Student: How can a nanobody hold a surface rich in acids, amides and histidines, when water competes for every hydrogen bond? That is the problem at this site on the MazG-like domain of an NTP pyrophosphohydrolase.

The target: MNTLDQLVKAVEQWSIDKDLHNGNSDRQALKFYEEAGEVASALSRGQMDALKDGIGDTVVTLIILAQQHDMTLQECLQYAYDEIKGRKGKTINGTFIKEADLKE

The starting nanobody: QVQLQESGGGLVQAGGSLRLSCAASERIDSLGAVGWFRQGPGKEREFAAAIMILLDVIYYADSVKGRFTISRDNDKNTVYLQMNSLKPDDTAVYYCAARRRGEGGQVYKPESYSYWGQGTQVTVSS

A model of the two together, with the target as the first chain:
Amino acid sequence: MNTLDQLVKAVEQWSIDKDLHNGNSDRQALKFYEEAGEVASALSRGQMDALKDGIGDTVVTLIILAQQHDMTLQECLQYAYDEIKGRKGKTINGTFIKEADLKE
Amino acid sequence: QVQLQESGGGLVQAGGSLRLSCAASERIDSLGAVGWFRQGPGKEREFAAAIMILLDVIYYADSVKGRFTISRDNDKNTVYLQMNSLKPDDTAVYYCAARRRGEGGQVYKPESYSYWGQGTQVTVSS
Repeated sequence: MNTLDQLVKAVEQWSIDKDLHNGNSDRQALKFYEEAGEVASALSRGQMDALKDGIGDTVVTLIILAQQHDMTLQECLQYAYDEIKGRKGKTINGTFIKEADLKE
Repeated sequence: QVQLQESGGGLVQAGGSLRLSCAASERIDSLGAVGWFRQGPGKEREFAAAIMILLDVIYYADSVKGRFTISRDNDKNTVYLQMNSLKPDDTAVYYCAARRRGEGGQVYKPESYSYWGQGTQVTVSS
């Protein structure tokens, strides 16, 4: 079983080999929406294999999109984590609500 | 603000070689991509070569593939274009271009680059 780092590197190289990393990022964003829609479809139908595939494919599209903008998935995740790691709030009905949105 | 300065242009006989340099005001590793474009007399600016810095992937236009080599020296903040087997059709003003990480775009398109040098003239006589 590959580590996450090994898998991200492998997908990056696959994208380079297919010349996807230098593609049109607007079209790649449309591909991301397509894959996200397939995740929603899998959830609505209770199809666990399709859900696993959709989650993986969605991450693949994001790795390629990052490459098209001279970034790595890792640095994008780091940027987001740095924002959330100090975020305060509560989980209500399965949804995390920021402290600023909890007033009232 | 990235500042770029080209050098190394000149007059050369067909079959000869030149090496162009592009000195950047920032570290090469902080850029997204660096490219070389050229504009011949009465022609539109066209792609010659580029390197995507993070991925270390190099692209060449078909017209220069096998004759031109792009490279970099991070210690000198400089990107090079080694031009061999030069032809009269290679006569042009050569521009260095760069973009920051995050800007994106296909490397062969001029609009993918926000920063441009002043250009250096290369003239290849027959």

Tutor: Polar groups that give up water need new partners, and nonpolar ones need a close fit. Every structure and effect on binding here is computed, not measured. Numbering runs sequentially along each chain, not by an antibody scheme, and all mutations are in the nanobody.

Student: In CDR2, Tyr59 hydrogen-bonds to the target's Asp19 and His21 and rests on Asn22. Is leucine in place of Tyr59 predicted to improve binding?

Tutor: No, predicted binding worsens, and no reliable pose emerges. Leucine has neither the hydroxyl nor the flat ring, and either loss could matter.

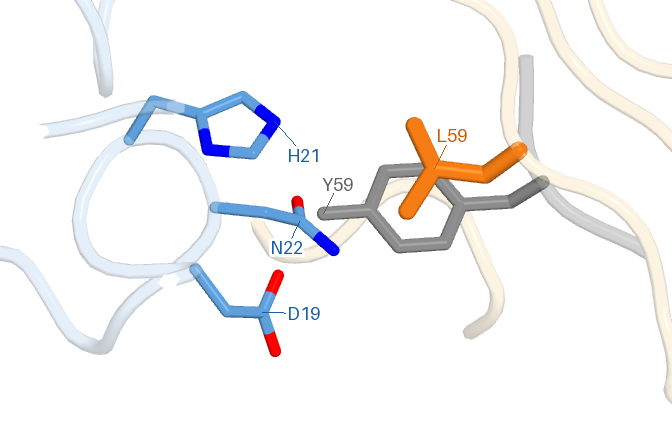
Leucine in place of Tyr59 near Asp19, His21 and Asn22, with the old side chain gray, the new one orange and target residues blue. Throughout, dashed lines are the polar contacts of just the one model drawn; the text follows the consensus of the predictions, so the two can differ.

Student: Met52 in CDR2 lies against the target's His21, while Gln106 in CDR3 touches Asn22 and hydrogen-bonds to its backbone. Which way does predicted affinity move with tyrosine in place of both?

Tutor: Downward, with the docking uncertain. Rigid rings may fit this target loop less well than flexible chains, though either mutation could be responsible.

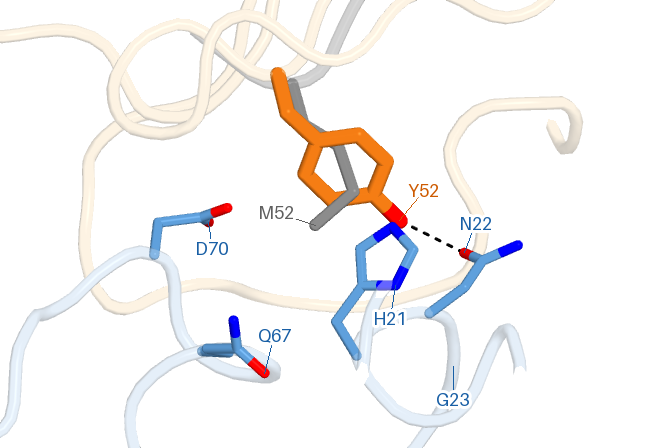
Tyrosine in place of Met52, with the target's His21, Asn22, Gly23, Gln67 and Asp70.

Student: Leu55 in CDR2 touches the target's His21 and Gln67, and Glu103 in CDR3 grazes His69. Would threonine in place of Leu55, with arginine in place of Glu103, tighten or loosen the modelled grip?

Tutor: Neither, likely. Thr55 rests on the target's Ile16 instead, and Arg103 hydrogen-bonds to His69 through its own backbone. Gains and losses may cancel. We keep the starting design.

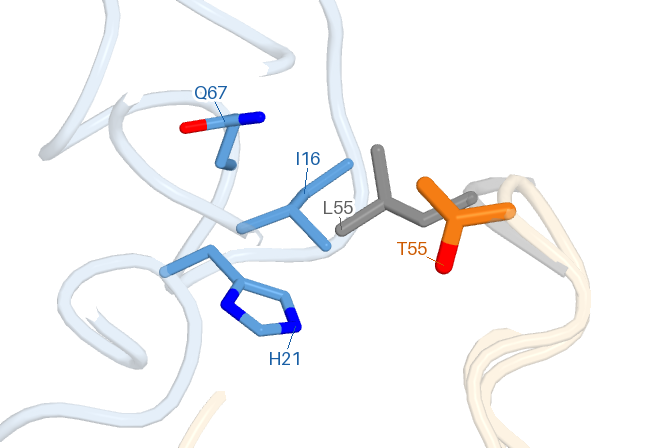
Threonine in place of Leu55, with the target's Ile16, His21 and Gln67.

Student: Gly105 in CDR3 only brushes the target's Asn22 and Gln68. Does isoleucine in place of Gly105 improve predicted binding?

Tutor: No, it makes it far worse, leaving no dependable pose. Such faint contacts don't explain that. Perhaps the loop needs a backbone shape that glycine adopts easily.

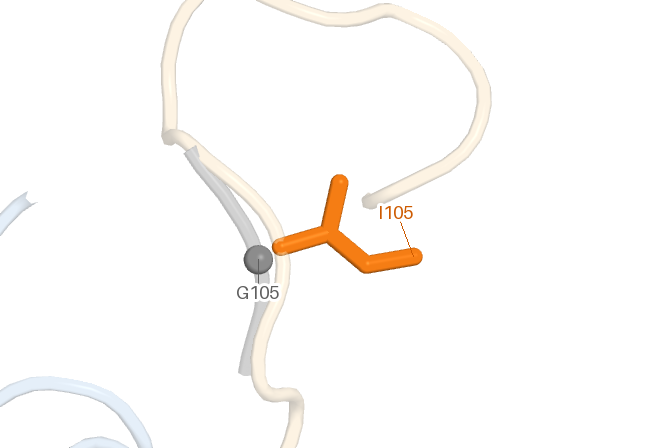
Isoleucine in place of Gly105, with no target residue close enough to draw.

Student: Gly32 in CDR1 skims the target's Asp70, and Gly102 in CDR3 hydrogen-bonds through its backbone to His69. Where does predicted affinity go with proline in place of Gly32 and tyrosine in place of Gly102?

Tutor: Sharply downward, and the complex becomes uncertain. Proline restricts the backbone, and tyrosine may crowd the approach to His69. This step cannot separate them.

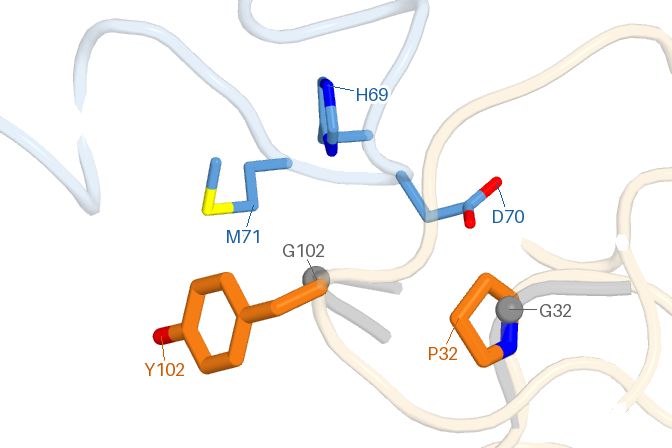
Proline in place of Gly32 and tyrosine in place of Gly102, laid onto the earlier pose by the target's His69, Asp70 and Met71.

Student: Like Gly105, Tyr108 in CDR3 has only a glancing contact with the target's Asn22. Would lysine in place of both tighten or loosen the predicted grip?

Tutor: Loosen it greatly, with no convincing pose. Both replacements of Gly105 fare badly, which suggests a need for glycine, though Lys108 may contribute here.

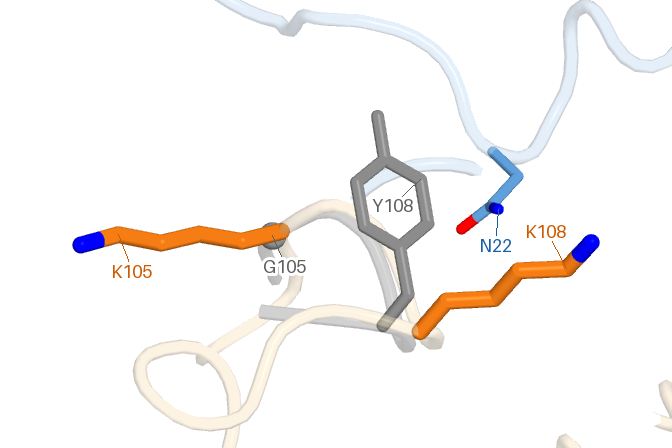
Lysine in place of Gly105 and Tyr108, with the target's Asn22.

Student: Back to the glycines by the target's Asp70 and His69. Do asparagine in place of Gly32 and aspartate in place of Gly102 improve computed binding?

Tutor: No, it becomes far worse, and the nanobody has no clear placement. Even modest side chains may distort these loops, and aspartate could also repel the target's Asp70.

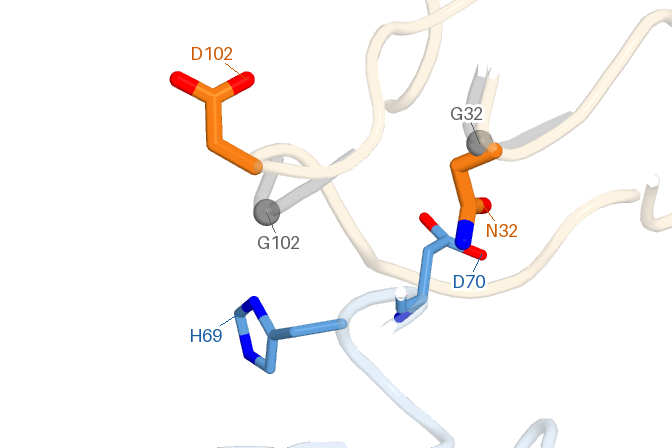
Asparagine in place of Gly32 and aspartate in place of Gly102, laid onto the earlier pose by the target's His69 and Asp70.

Student: Gln106 reaches the backbone of the target's Asn22. Which direction does predicted affinity move with serine in place of Gln106?

Tutor: Downward, without a trustworthy pose. Serine can hydrogen-bond but is probably too short. Taken with the earlier tyrosine, this suggests that glutamine's reach and flexibility suit the spot.

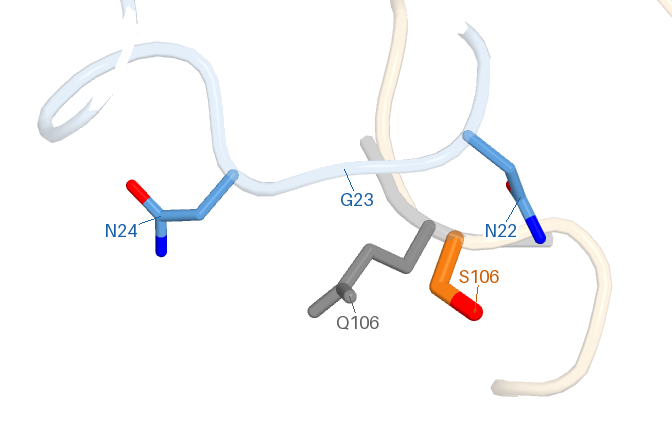
Serine in place of Gln106, with the target's Asn22, Gly23 and Asn24.

Student: Leu54 in CDR2 sits on the target's Met71 and Thr72. Arg101 in CDR3 rests on Asp70, hydrogen-bonds to its backbone and forms a salt bridge with Glu75. Would valine in place of Leu54 and phenylalanine in place of Arg101 tighten or loosen the modelled hold?

Tutor: Loosen it a great deal, leaving the pose in doubt. The pair shortens one side chain and removes a positive charge, which probably suits this acidic patch poorly.

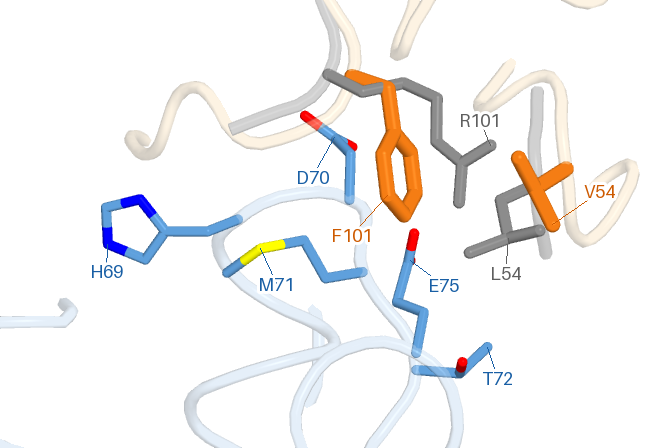
Valine in place of Leu54 and phenylalanine in place of Arg101, laid onto the earlier pose by the target's His69, Asp70, Met71, Thr72 and Glu75.

Student: Leu54 still meets the target's Met71 and Thr72, and Tyr59 its Asp19, His21 and Asn22. Do arginine in place of Leu54 and phenylalanine in place of Tyr59 improve predicted binding?

Tutor: Yes, and this becomes the best design so far. Arg54 lies on the target's Thr72 and forms a salt bridge with Glu75, while Phe59 rests on His21 and Asn22. The nanobody's Met52 gains contact with Asn22, and Arg101 loses its bond to Asp70's backbone. The added charge plausibly helps, and the ring seems to matter more than the hydroxyl, but neither mutation is tested alone.

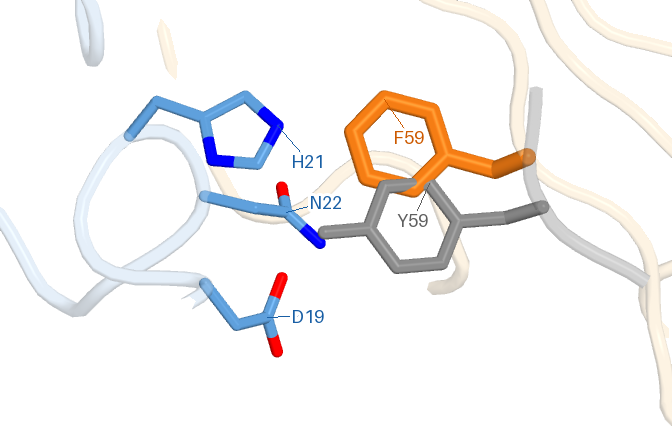
Phenylalanine in place of Tyr59, with the target's Asp19, His21 and Asn22.

Student: Met52 now touches the target's His21 and Asn22. Which way does expected affinity move with asparagine in place of Met52?

Tutor: Steeply downward, with no settled pose. A short amide probably cannot reproduce the packing of methionine's long, flexible, nonpolar chain.

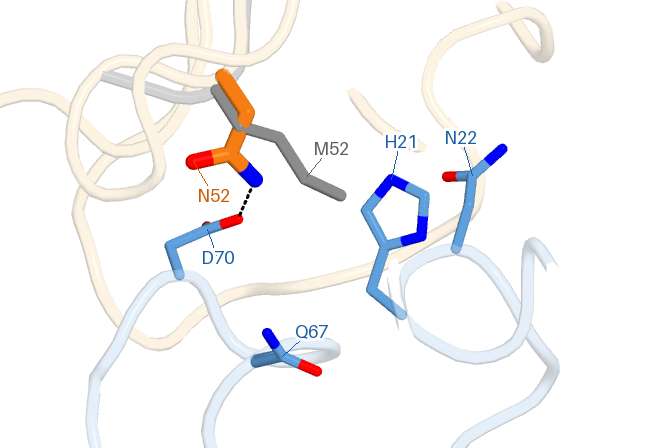
Asparagine in place of Met52, with the target's His21, Asn22, Gln67 and Asp70.

Student: Arg101 pairs with the target's Glu75, and Gly102 bonds to His69. Would glycine in place of Arg101 and asparagine in place of Gly102 tighten or loosen the predicted grip?

Tutor: Loosen it severely, and the docking is unreliable. Losing the charge, crowding the backbone contact, or both could be the cause.

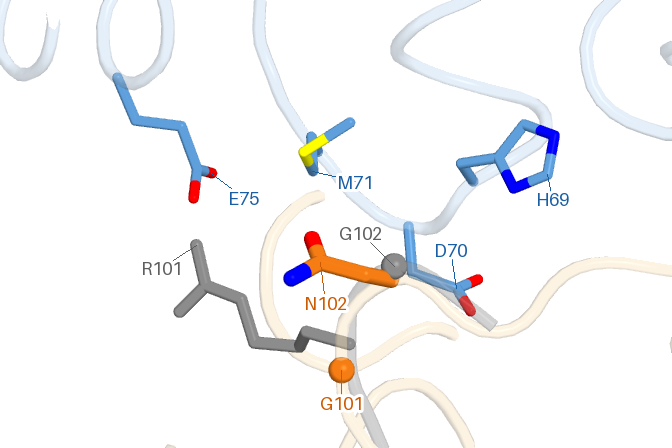
Glycine in place of Arg101 and asparagine in place of Gly102, with the target's His69, Asp70, Met71 and Glu75.

Student: Phe59 lies on the target's His21 and Asn22, and Arg101 keeps its bridge to Glu75. Do tyrosine in place of Phe59 and histidine in place of Arg101 improve modelled binding?

Tutor: No, they make it worse. Tyr59 hydrogen-bonds to the target's His21. His101 touches Asp70 and Met71 and hydrogen-bonds to Glu75 and Asp70's backbone. The nanobody's Gly104 also bonds to Asp70, while Met52 loses Asn22. The new hydrogen bonds may not repay the lost salt bridge and packing.

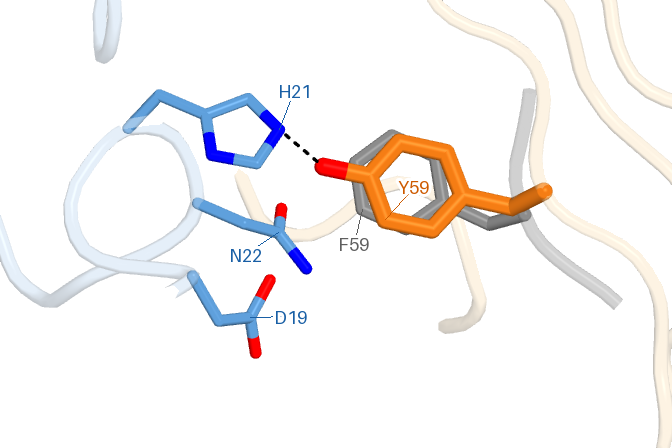
Tyrosine in place of Phe59, with the target's Asp19, His21 and Asn22.

Student: In the best design so far, Leu55 rests only on the target's Gln67. Where does predicted affinity go with tryptophan in place of Leu55?

Tutor: Upward, so we carry it forward. Trp55 spreads across the target's Glu12, Gln67, Met71 and Thr72 and hydrogen-bonds to Gln67's backbone. Its broad ring and NH donor probably use surface that leucine leaves open. Elsewhere in the nanobody, Arg54 gains a bond to Asp70's backbone and Val107 packs against Asn22, while Met52 loses Asn22 and Arg101 its bridge to Glu75.

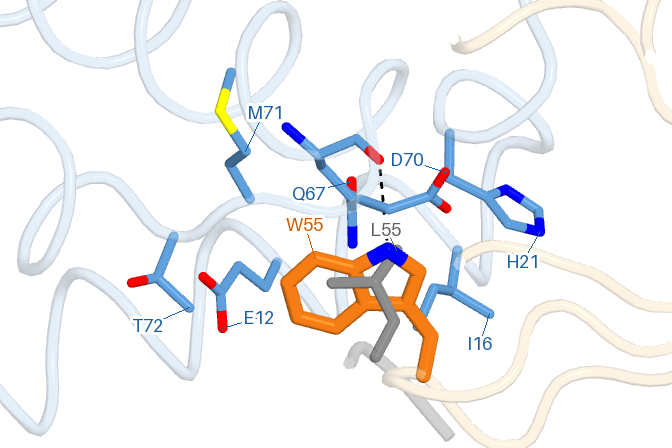
Tryptophan in place of Leu55, with the target's Glu12, Ile16, His21, Gln67, Asp70, Met71 and Thr72.

Student: Arg54 now engages the target's Asp70, Thr72 and Glu75, and Gly102 still holds His69. Would asparagine in place of Arg54 and threonine in place of Gly102 tighten or loosen the computed grip?

Tutor: Loosen it greatly, with no credible pose. Asparagine lacks arginine's reach and charge. Every variant that replaces Gly102 also fares badly, although each carries another mutation.

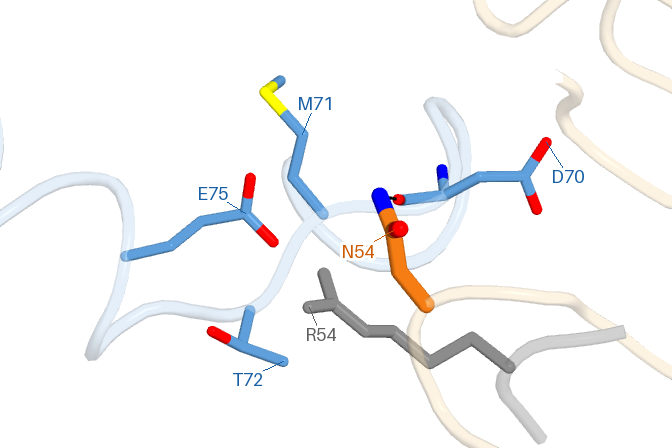
Asparagine in place of Arg54, with the target's Asp70, Met71, Thr72 and Glu75.

Student: Glu103 makes little contact with the target's His69. Does arginine in place of Glu103, on its own, improve predicted binding?

Tutor: No, it's roughly neutral, so Glu103 stays. Arg103 bonds to His69 through its backbone and forms no salt bridge. Positive charge seems to add little without an acidic partner.

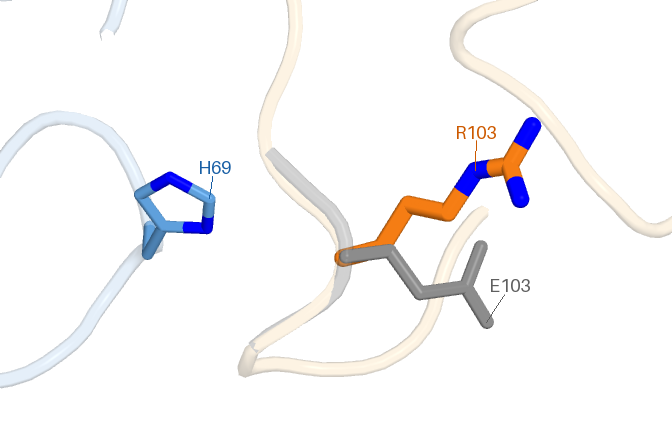
Arginine in place of Glu103, with the target's His69.

Student: Next to Glu103, Gly104 lightly touches the target's Gln68, His69 and Asp70. Which direction does predicted affinity move with leucine in place of Glu103 and histidine in place of Gly104?

Tutor: Far downward, and the pose is unresolved. Since position 103 tolerates arginine, I suspect the lost glycine, though leucine is not cleared.

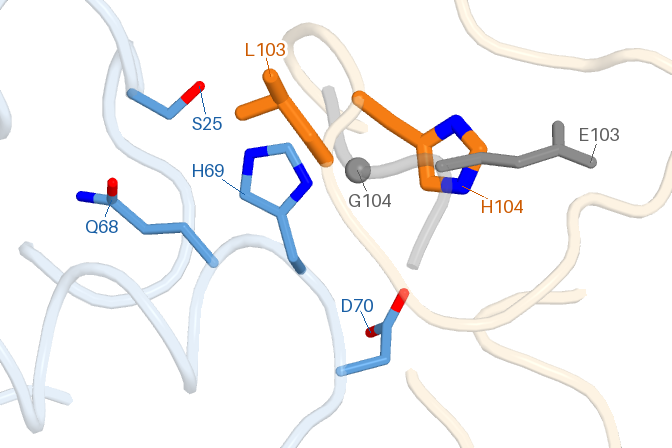
Leucine in place of Glu103 and histidine in place of Gly104, laid onto the earlier pose by the target's Ser25, Gln68, His69 and Asp70.

Student: In CDR2, Val57 touches the target's Ile16 and His21, while Ile58 has no consistent contact. Would threonine in place of both tighten or loosen the predicted grip?

Tutor: Tighten it, and both are kept. Thr57 rests on the target's His21 and hydrogen-bonds to it, while Thr58 makes no lasting contact. The nanobody's Trp55 gains Ile16 and His21, and Met52 regains Asn22. A hydroxyl on a valine-sized side chain plausibly helps, but Thr58 could act indirectly.

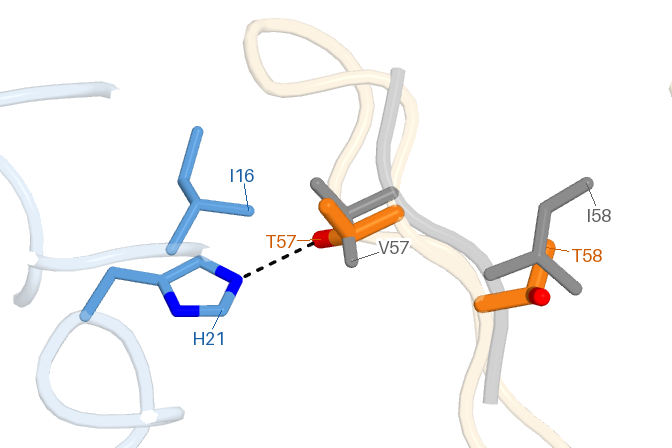
Threonine in place of Val57 and Ile58, with the target's Ile16 and His21.

Student: Which design is best overall?

Tutor: That one, carrying Arg54, Trp55, Thr57, Thr58 and Phe59, all in CDR2. It is predicted to bind far better than the starting nanobody, with a confidently modelled interface.

Its sequence: QVQLQESGGGLVQAGGSLRLSCAASERIDSLGAVGWFRQGPGKEREFAAAIMIRWDTTFYADSVKGRFTISRDNDKNTVYLQMNSLKPDDTAVYYCAARRRGEGGQVYKPESYSYWGQGTQVTVSS

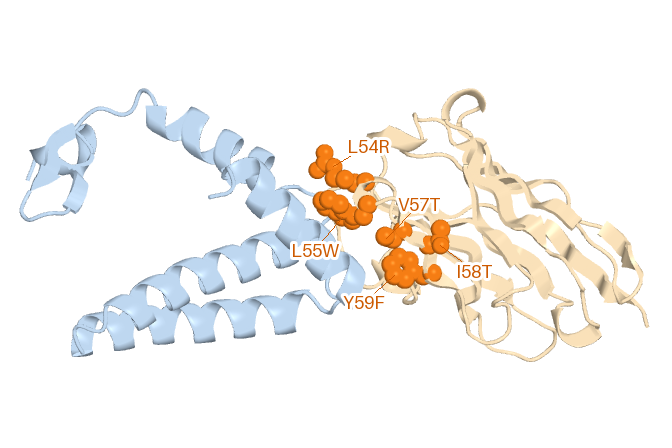
The final complex, with the target pale blue, the nanobody pale orange and side chains that differ from the start as orange spheres.

Student: So what does this target want from a binder?

Tutor: The predictions favor tryptophan at binder position 55, covering the target's Glu12, Ile16, His21, Gln67 and Met71. It is the only gain isolated to one mutation. Around the target's His21 and Asn22, they favor flexible Met52, a small hydrogen-bonding side chain at 57, an aromatic ring at 59, and Gln106 reaching the backbone, with Val107 alongside. The acidic Asp70 and Glu75 are met by the binder's Arg99 and Arg54 respectively, with Arg101 resting on Asp70, while His69 pairs with the backbone of Gly102.

They disfavor short polar residues at 52 and 106, leucine at 59, and replacing Gly105. On the weaker evidence of paired mutations, they also favor keeping Arg101 and the glycines at 32, 102 and 104, even where a glycine scarcely meets the target.